# Shaping a minibinder for an MXAN-0049 immunity domain protein

Our target is an Immunity MXAN-0049 protein domain-containing protein from Gammaproteobacteria, and the sequence shown may be just one domain of it.

Target sequence: MSEYKPEFVIWTSRYVEGWCTLLRPEPYEDLYELDYGQPLADRWPADSVSRMDPDRPKDLQLADSVRCPYARTVSTRLRTALEAAGETRIEFLPLAILNHKGRVAARDYWIVNPPYTIDCIDLDASNARWAGRMLDADDPFTACDRLVLRPEVVPAGVQVFRARFKPGLLLMRRALAEALLSEGLSGLAFGEPDAYRGLAA

The site is mostly loops, with a little helix, and mixes aromatic, aliphatic and charged side chains. Facing it is an 83-residue minibinder.

Starting design: MSELDQFAERVRAAVKEMLRAVEVEGAEEATATLPYSLAVYDAVQFSLRDYVLAILAEMGAVNYGVVEDYNPKSVKIRIRRLD

Predicted complex (target, then binder):
Amino acid sequence: MSEYKPEFVIWTSRYVEGWCTLLRPEPYEDLYELDYGQPLADRWPADSVSRMDPDRPKDLQLADSVRCPYARTVSTRLRTALEAAGETRIEFLPLAILNHKGRVAARDYWIVNPPYTIDCIDLDASNARWAGRMLDADDPFTACDRLVLRPEVVPAGVQVFRARFKPGLLLMRRALAEALLSEGLSGLAFGEPDAYRGLAA
Amino acid sequence: MSELDQFAERVRAAVKEMLRAVEVEGAEEATATLPYSLAVYDAVQFSLRDYVLAILAEMGAVNYGVVEDYNPKSVKIRIRRLD
Repeated sequence: MSEYKPEFVIWTSRYVEGWCTLLRPEPYEDLYELDYGQPLADRWPADSVSRMDPDRPKDLQLADSVRCPYARTVSTRLRTALEAAGETRIEFLPLAILNHKGRVAARDYWIVNPPYTIDCIDLDASNARWAGRMLDADDPFTACDRLVLRPEVVPAGVQVFRARFKPGLLLMRRALAEALLSEGLSGLAFGEPDAYRGLAA
Repeated sequence: MSELDQFAERVRAAVKEMLRAVEVEGAEEATATLPYSLAVYDAVQFSLRDYVLAILAEMGAVNYGVVEDYNPKSVKIRIRRLD
């Protein structure tokens, strides 16, 4: 009955005691553009930084996937694993990490920005709902019963991508997510589409 | 009611108060700071702006800019009318 698993998972984050959480990256101001998959490589400041949350001074460990507002932030090790899986279209935006006291903790971290979306959500099967009036045909929905995806529209070479109507969600092929976990990369967390609800309508 | 649903209700209330501050009281911009748990923080980062814009549109406020500043313990939301 439930042996079938959706081909894609949601690349999310989860708090783990001892592992750091980053504050918003600086100095780029329009960070919502990451949620919408805008190409940023030409405009992203090479000296961008994010600081470990100073209110959590015991959470200082750097994972391969680090909790960061607006984005998934990854070590060079995880970047290399994504590239080895055939991902050639992702922008990896540089981000130095400062510890809770403002000193450099690492310079080899990257924000993951796939600058493309795929129309892969079955809106009717998901029971997608908008809290307000749609002003644009592409306006994101705010709530659903579950995230029902159409895997057949995702090109075979695409491993990590955004979805039309919810471009802030990063989706990953389950096979890649499982491979990354089996390599012992730290800090990865994945959500099931069947459990996704969004915010209230 | 889930923790996320409760947060969404607080966002809706805050947007209504912020819009009143701008439209009735004449402020150039309005802000609200909304605390959340880490679980809610993890869940809302990619949906909250869309939700705020949707609530504003529901209230007839279609020419507004929305900026959010996520911190692990709270989010600060700012709205202002675009000229």

Every structure and binding effect here is predicted from modelled interfaces, not measured. Each round mutates the incumbent, our best design so far, and compares the result with it.

## 1. F46Y

The predicted verdict on F46Y is essentially unchanged binding. This binder loop residue lies against the target's Y70, R72 and G168. Tyrosine keeps the last two and hydrogen-bonds to R72, but gives up Y70, perhaps an even trade. The incumbent stays.

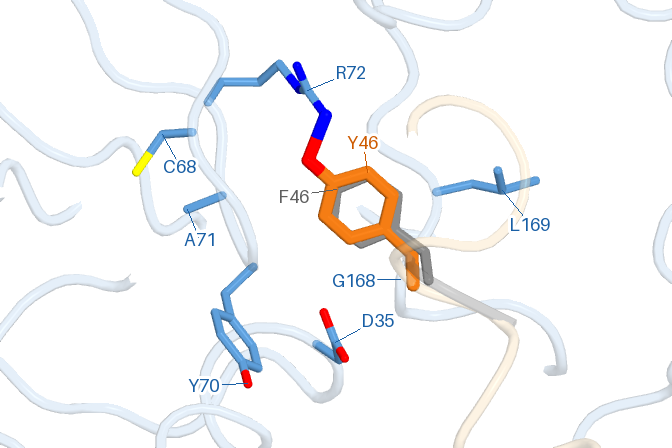
F46Y near target Y70, R72 and G168, with the old side chain gray, the new one orange and the target's residues blue. Each close-up shows one of several predicted models, with close polar atoms joined by dashes; a bond that most other predictions lack is treated as absent in the text.

## 2. D50L

Introduced into the binder, D50L compromises predicted affinity. The aspartate, in helix 3, hydrogen-bonds to target Y36 and rests on P140. Leucine cannot make that bond, but its placement is too uncertain to say more. We keep D50.

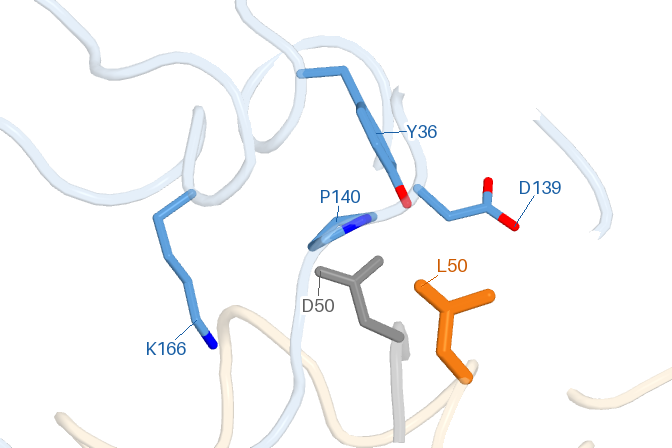
D50L with target Y36, P140 and K166.

## 3. E58D

With E58D, the modelled complex seems about as tightly bound. Both acids touch target G132 from helix 3, so length appears to matter little here. The binder's K73 loses its salt bridge to target D55 at no evident cost. We keep E58.

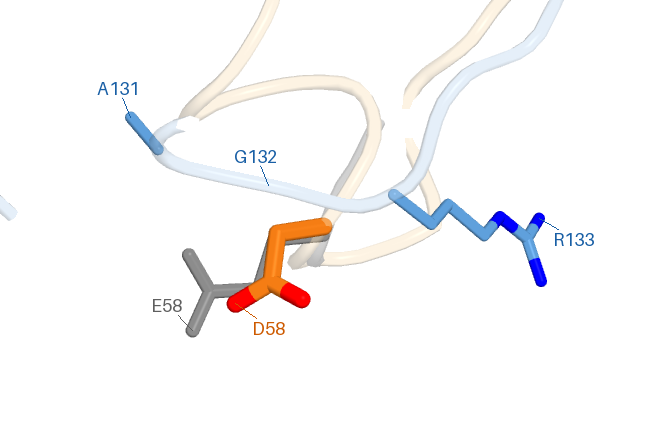
E58D beside target A131, G132 and R133.

## 4. L4D

For L4D, the prediction is a loss of affinity. The leucine in helix 1 meets target L199, whereas aspartate finds no lasting partner. A short, charged group is probably a poor substitute in this hydrophobic contact, and L4 stays.

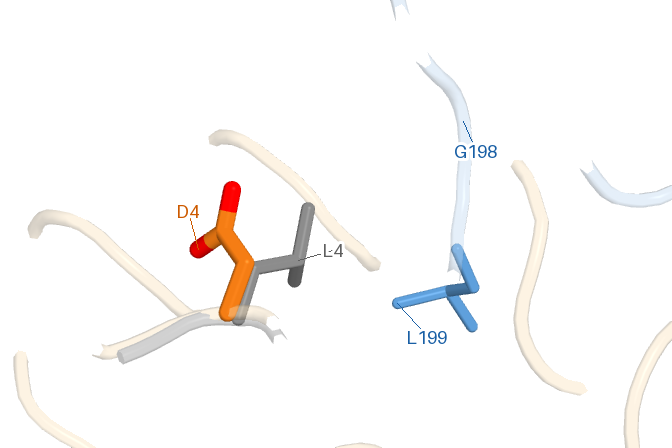
L4D near target G198 and L199.

## 5. Q45P

Q45P is predicted to enhance affinity. Glutamine, in the loop after helix 2, hydrogen-bonds to the backbone of target Y70. Proline gives that up and leans on target L199.

The neighbors rearrange too. Binder Y41 gains a backbone hydrogen bond to target R67, while binder D42 swaps its polar links to S13 and R67 for contact with R14 and Y15. Proline restricts the backbone, so it may help by shaping the loop. Q45P becomes the incumbent.

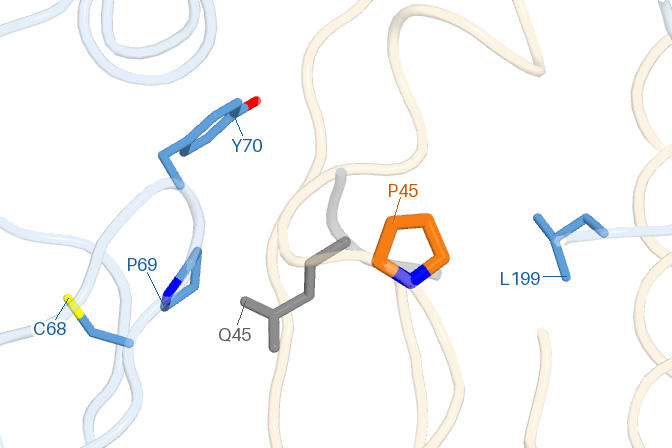
Q45P with target P69, Y70 and L199.

## 6. Y41Q

Y41Q greatly weakens predicted binding. The tyrosine in helix 2 lies against target T21 and R67. Glutamine hydrogen-bonds to R67 but loses the packing, and binder F46 loses its backbone bond to target Y70. The ring's broad surface seems to supply something a slim amide cannot. We keep Y41.

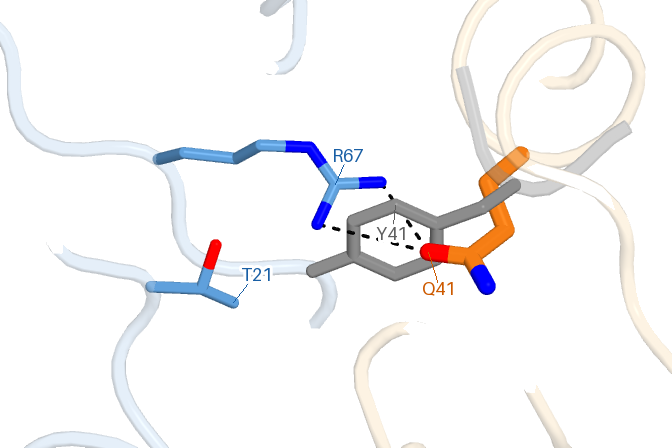
Y41Q beside target T21 and R67.

## 7. K73L

The computed verdict on K73L is reduced binding. In this incumbent, the loop lysine rests against target D55, while leucine only grazes R56. Binder F46 also loses contacts with target Y70 and A71. A hydrophobic side chain probably has little to offer these charged neighbors, and the mutation is dropped.

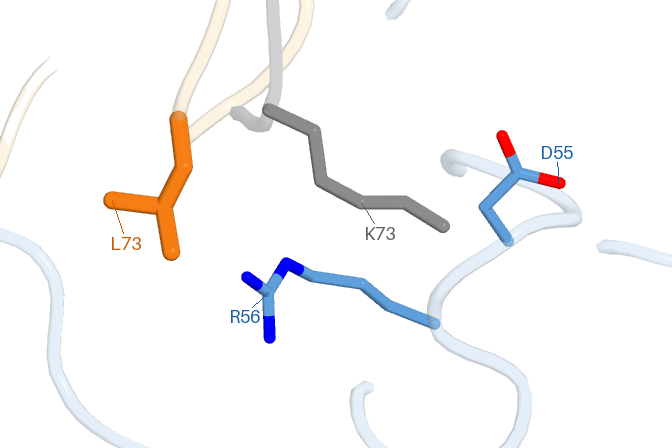
K73L near target D55 and R56.

## 8. F46V

F46V gives a lower predicted affinity. Phenylalanine now touches target R67, Y70, A71 and R72, and forms a backbone hydrogen bond with Y70. Valine reaches only L169, and salt bridges gained elsewhere do not compensate. Since tyrosine was tolerated, the position seems to need a large ring. F46 stays.

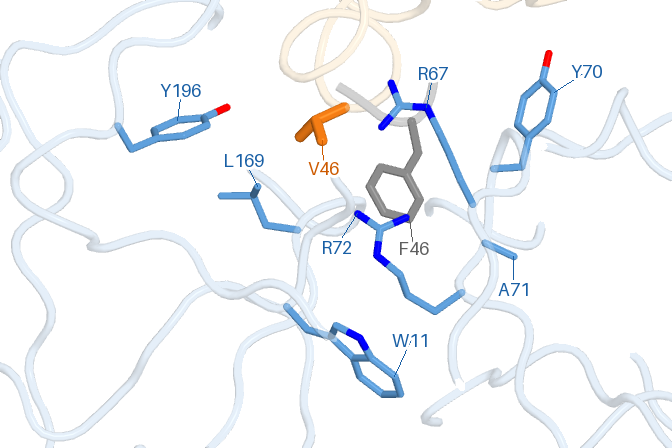
F46V among target R67, Y70, A71, R72 and L169.

## 9. S47L

With S47L, the complex is modelled as more loosely bound. The loop serine touches target Y70, while leucine lies against Y196, G198 and L199. However, binder P45 leaves L199, F46 loses its backbone bond to target Y70, and D50 stops packing against target Y36. The added bulk may displace its neighbors, so we keep serine.

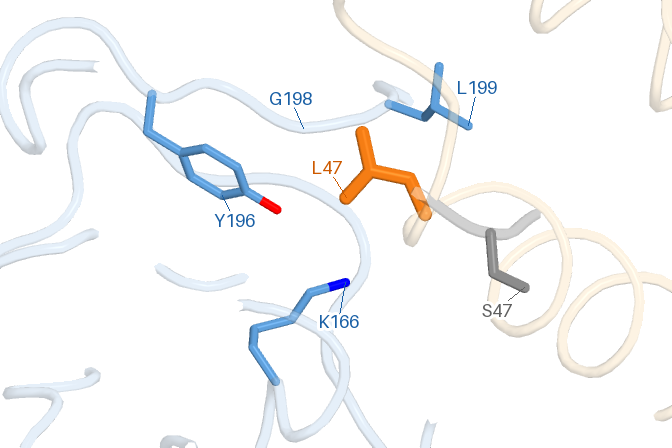
S47L with target K166, Y196, G198 and L199, the old binder overlaid on the new pose.

## 10. L38P

For L38P, the prediction is a gain of affinity. Both residues touch target Y15 from helix 2, but with proline the backbone here hydrogen-bonds to R67, a role binder Y41 gives up. Binder D42 leaves target R14 and Y15 and recovers its hydrogen bond to S13 and salt bridge to R67. Proline often disrupts helices, but here it may set the backbone favorably. The incumbent now carries Q45P+L38P.

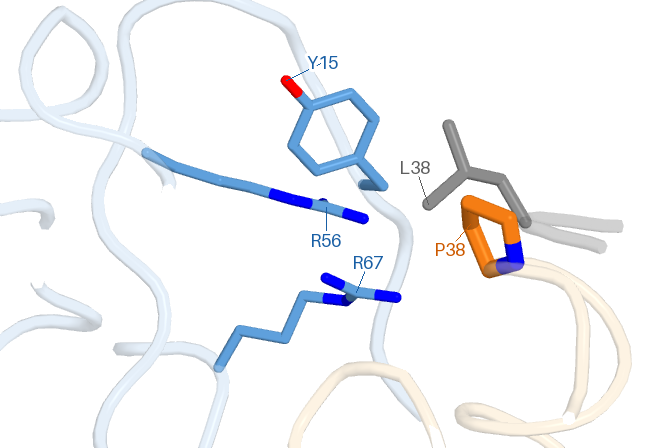
L38P near target Y15, R56 and R67.

## 11. D50Q

D50Q is predicted to reduce affinity. Aspartate both hydrogen-bonds to target Y36 and packs against it. The longer, neutral glutamine keeps P140 and reaches T142, but leaves Y36. Together with the leucine result, this suggests that polarity alone is insufficient and that the short carboxylate suits the tyrosine hydroxyl. D50 stays.

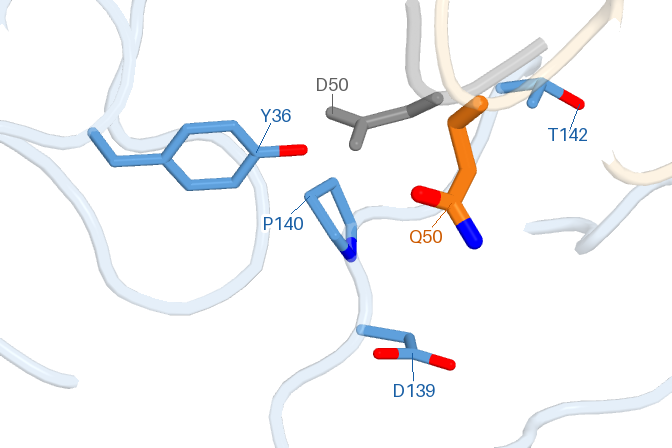
D50Q among target Y36, P140 and T142.

## 12. E68W

E68W weakens predicted binding. The glutamate in strand 2 only brushes target R24 and Y70, whereas tryptophan lies against Y70 and gains a backbone hydrogen bond to it. Elsewhere, though, binder D42 loses target S13 and binder D50 loses packing against Y36. Those losses may outweigh the local gain, and we keep E68.

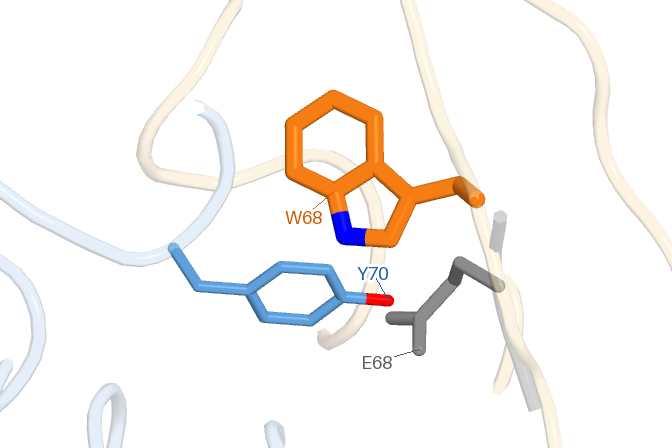
E68W beside target Y70.

## 13. L4A

The predicted verdict on L4A is sharply reduced binding. Alanine hardly reaches target G198 and L199, where leucine makes a proper contact with L199. With aspartate also unfavorable, the position appears to need a hydrophobic side chain of sufficient length. We keep L4.

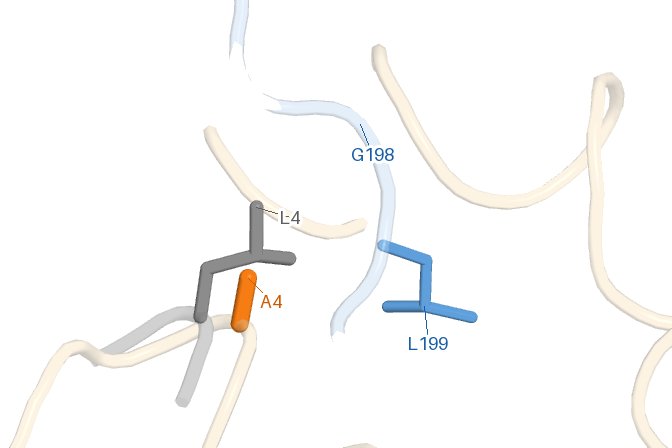
L4A near target G198 and L199.

## 14. K73E

Introduced into the binder, K73E improves predicted affinity. In the current model, lysine sits close to target R56, positive against positive. Glutamate turns that into a salt bridge. Leucine also removed the charge, on an earlier incumbent, and did worse, so the benefit probably comes from supplying the opposite charge. The incumbent becomes Q45P+L38P+K73E.

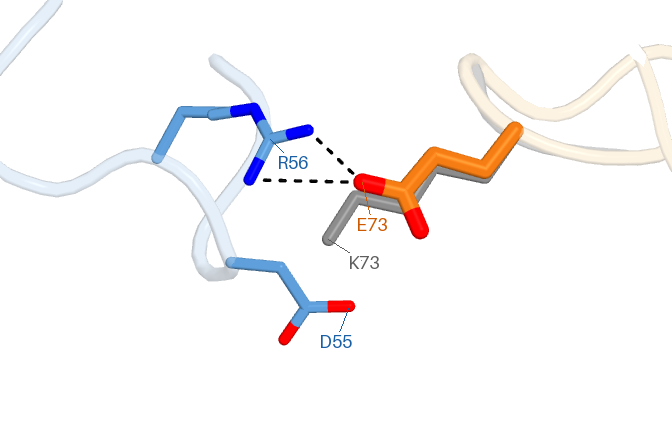
K73E near target D55 and R56.

## 15. P38Q

With P38Q, the modelled complex seems far more loosely bound. Locally, glutamine looks well connected: it touches target R14 and Y15 and hydrogen-bonds to R67 and the Y15 backbone. But binder L4 loses target L199, Y41 loses T21, and D42 loses its bond to S13. Proline, which also outperformed leucine, may hold a geometry that serves the wider interface. It stays.

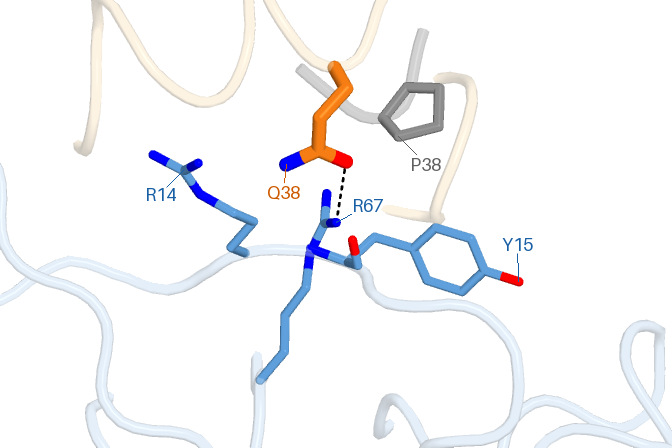
P38Q with target R14, Y15 and R67.

## 16. R49V

For R49V, we have a predicted loss of affinity. The arginine in helix 3 lies against target Y32 and Y36, and its long chain and flat, charged tip suit aromatic rings. Valine keeps no stable contact, probably because it is too short. Binder P38 also loses its bond to target R67. We keep R49.

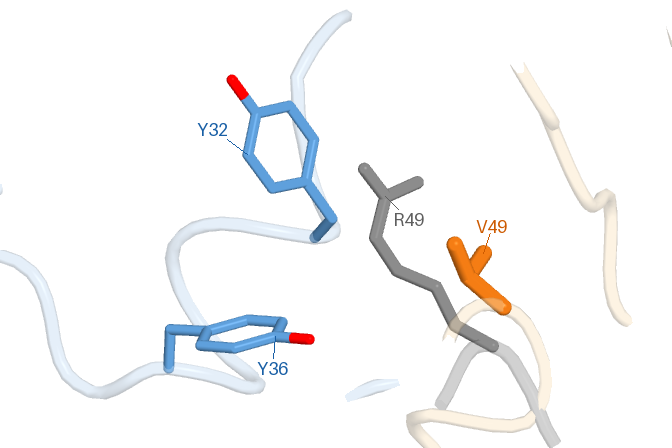
R49V near target Y32 and Y36.

## 17. A57E

A57E is predicted to be roughly neutral for affinity. Alanine, in helix 3, touches target L135, while glutamate forms a salt bridge with R133 instead. The new charge pair may simply offset the lost hydrophobic contact. The incumbent stays.

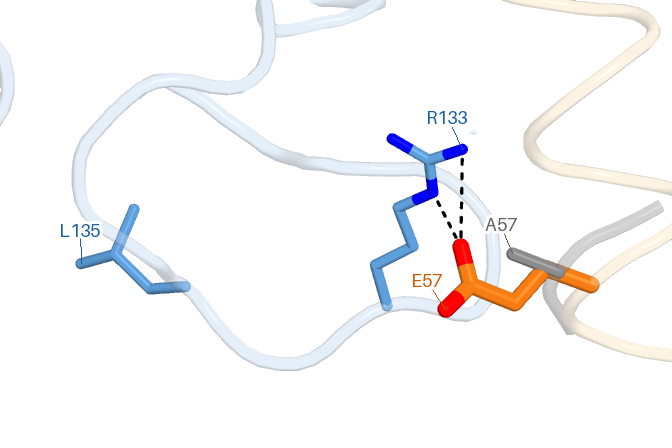
A57E beside target R133 and L135.

## What this target wants

The best design is L38P+Q45P+K73E. It is predicted to bind far better than the start, with a confidently modelled interface.

Final design: MSELDQFAERVRAAVKEMLRAVEVEGAEEATATLPYSPAVYDAVPFSLRDYVLAILAEMGAVNYGVVEDYNPESVKIRIRRLD

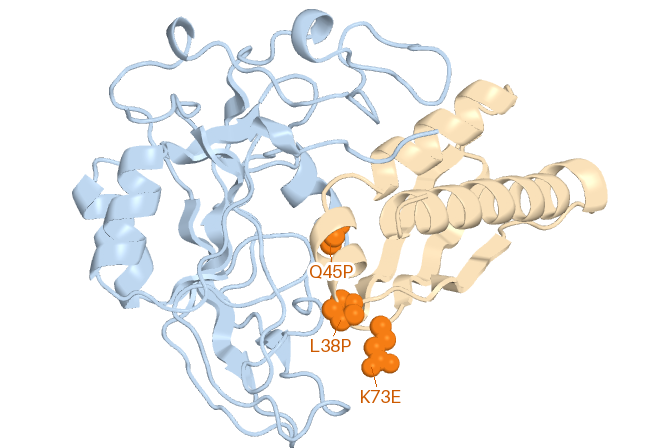
The final complex, with the target pale blue, the binder pale orange and side chains that differ from the start as orange spheres.

The predictions favor substantial side chains at the binder's main packing positions: leucine at 4 against target L199, tyrosine at 41 against T21 and R67, an aromatic ring at 46 near R72, and arginine at 49 against Y32 and Y36.

They also favor specific polar partners: aspartate at binder position 50 for target Y36, glutamate at 73 for R56, and a small serine at 47, which in the final model hydrogen-bonds to target K166 and Y196. Prolines at binder positions 38 and 45 are preferred, plausibly for backbone shape. Binder D42 engages target S13 and R67, although it is never mutated here, and positions 57 and 58 tolerate the changes tried.

The models argue against shrinking the packing residues, replacing D50 with a neutral residue, or putting lysine or leucine at 73. They also disfavor leucine at 47, tryptophan at 68 and glutamine at 38, each of which gains local contacts while others are lost across the interface.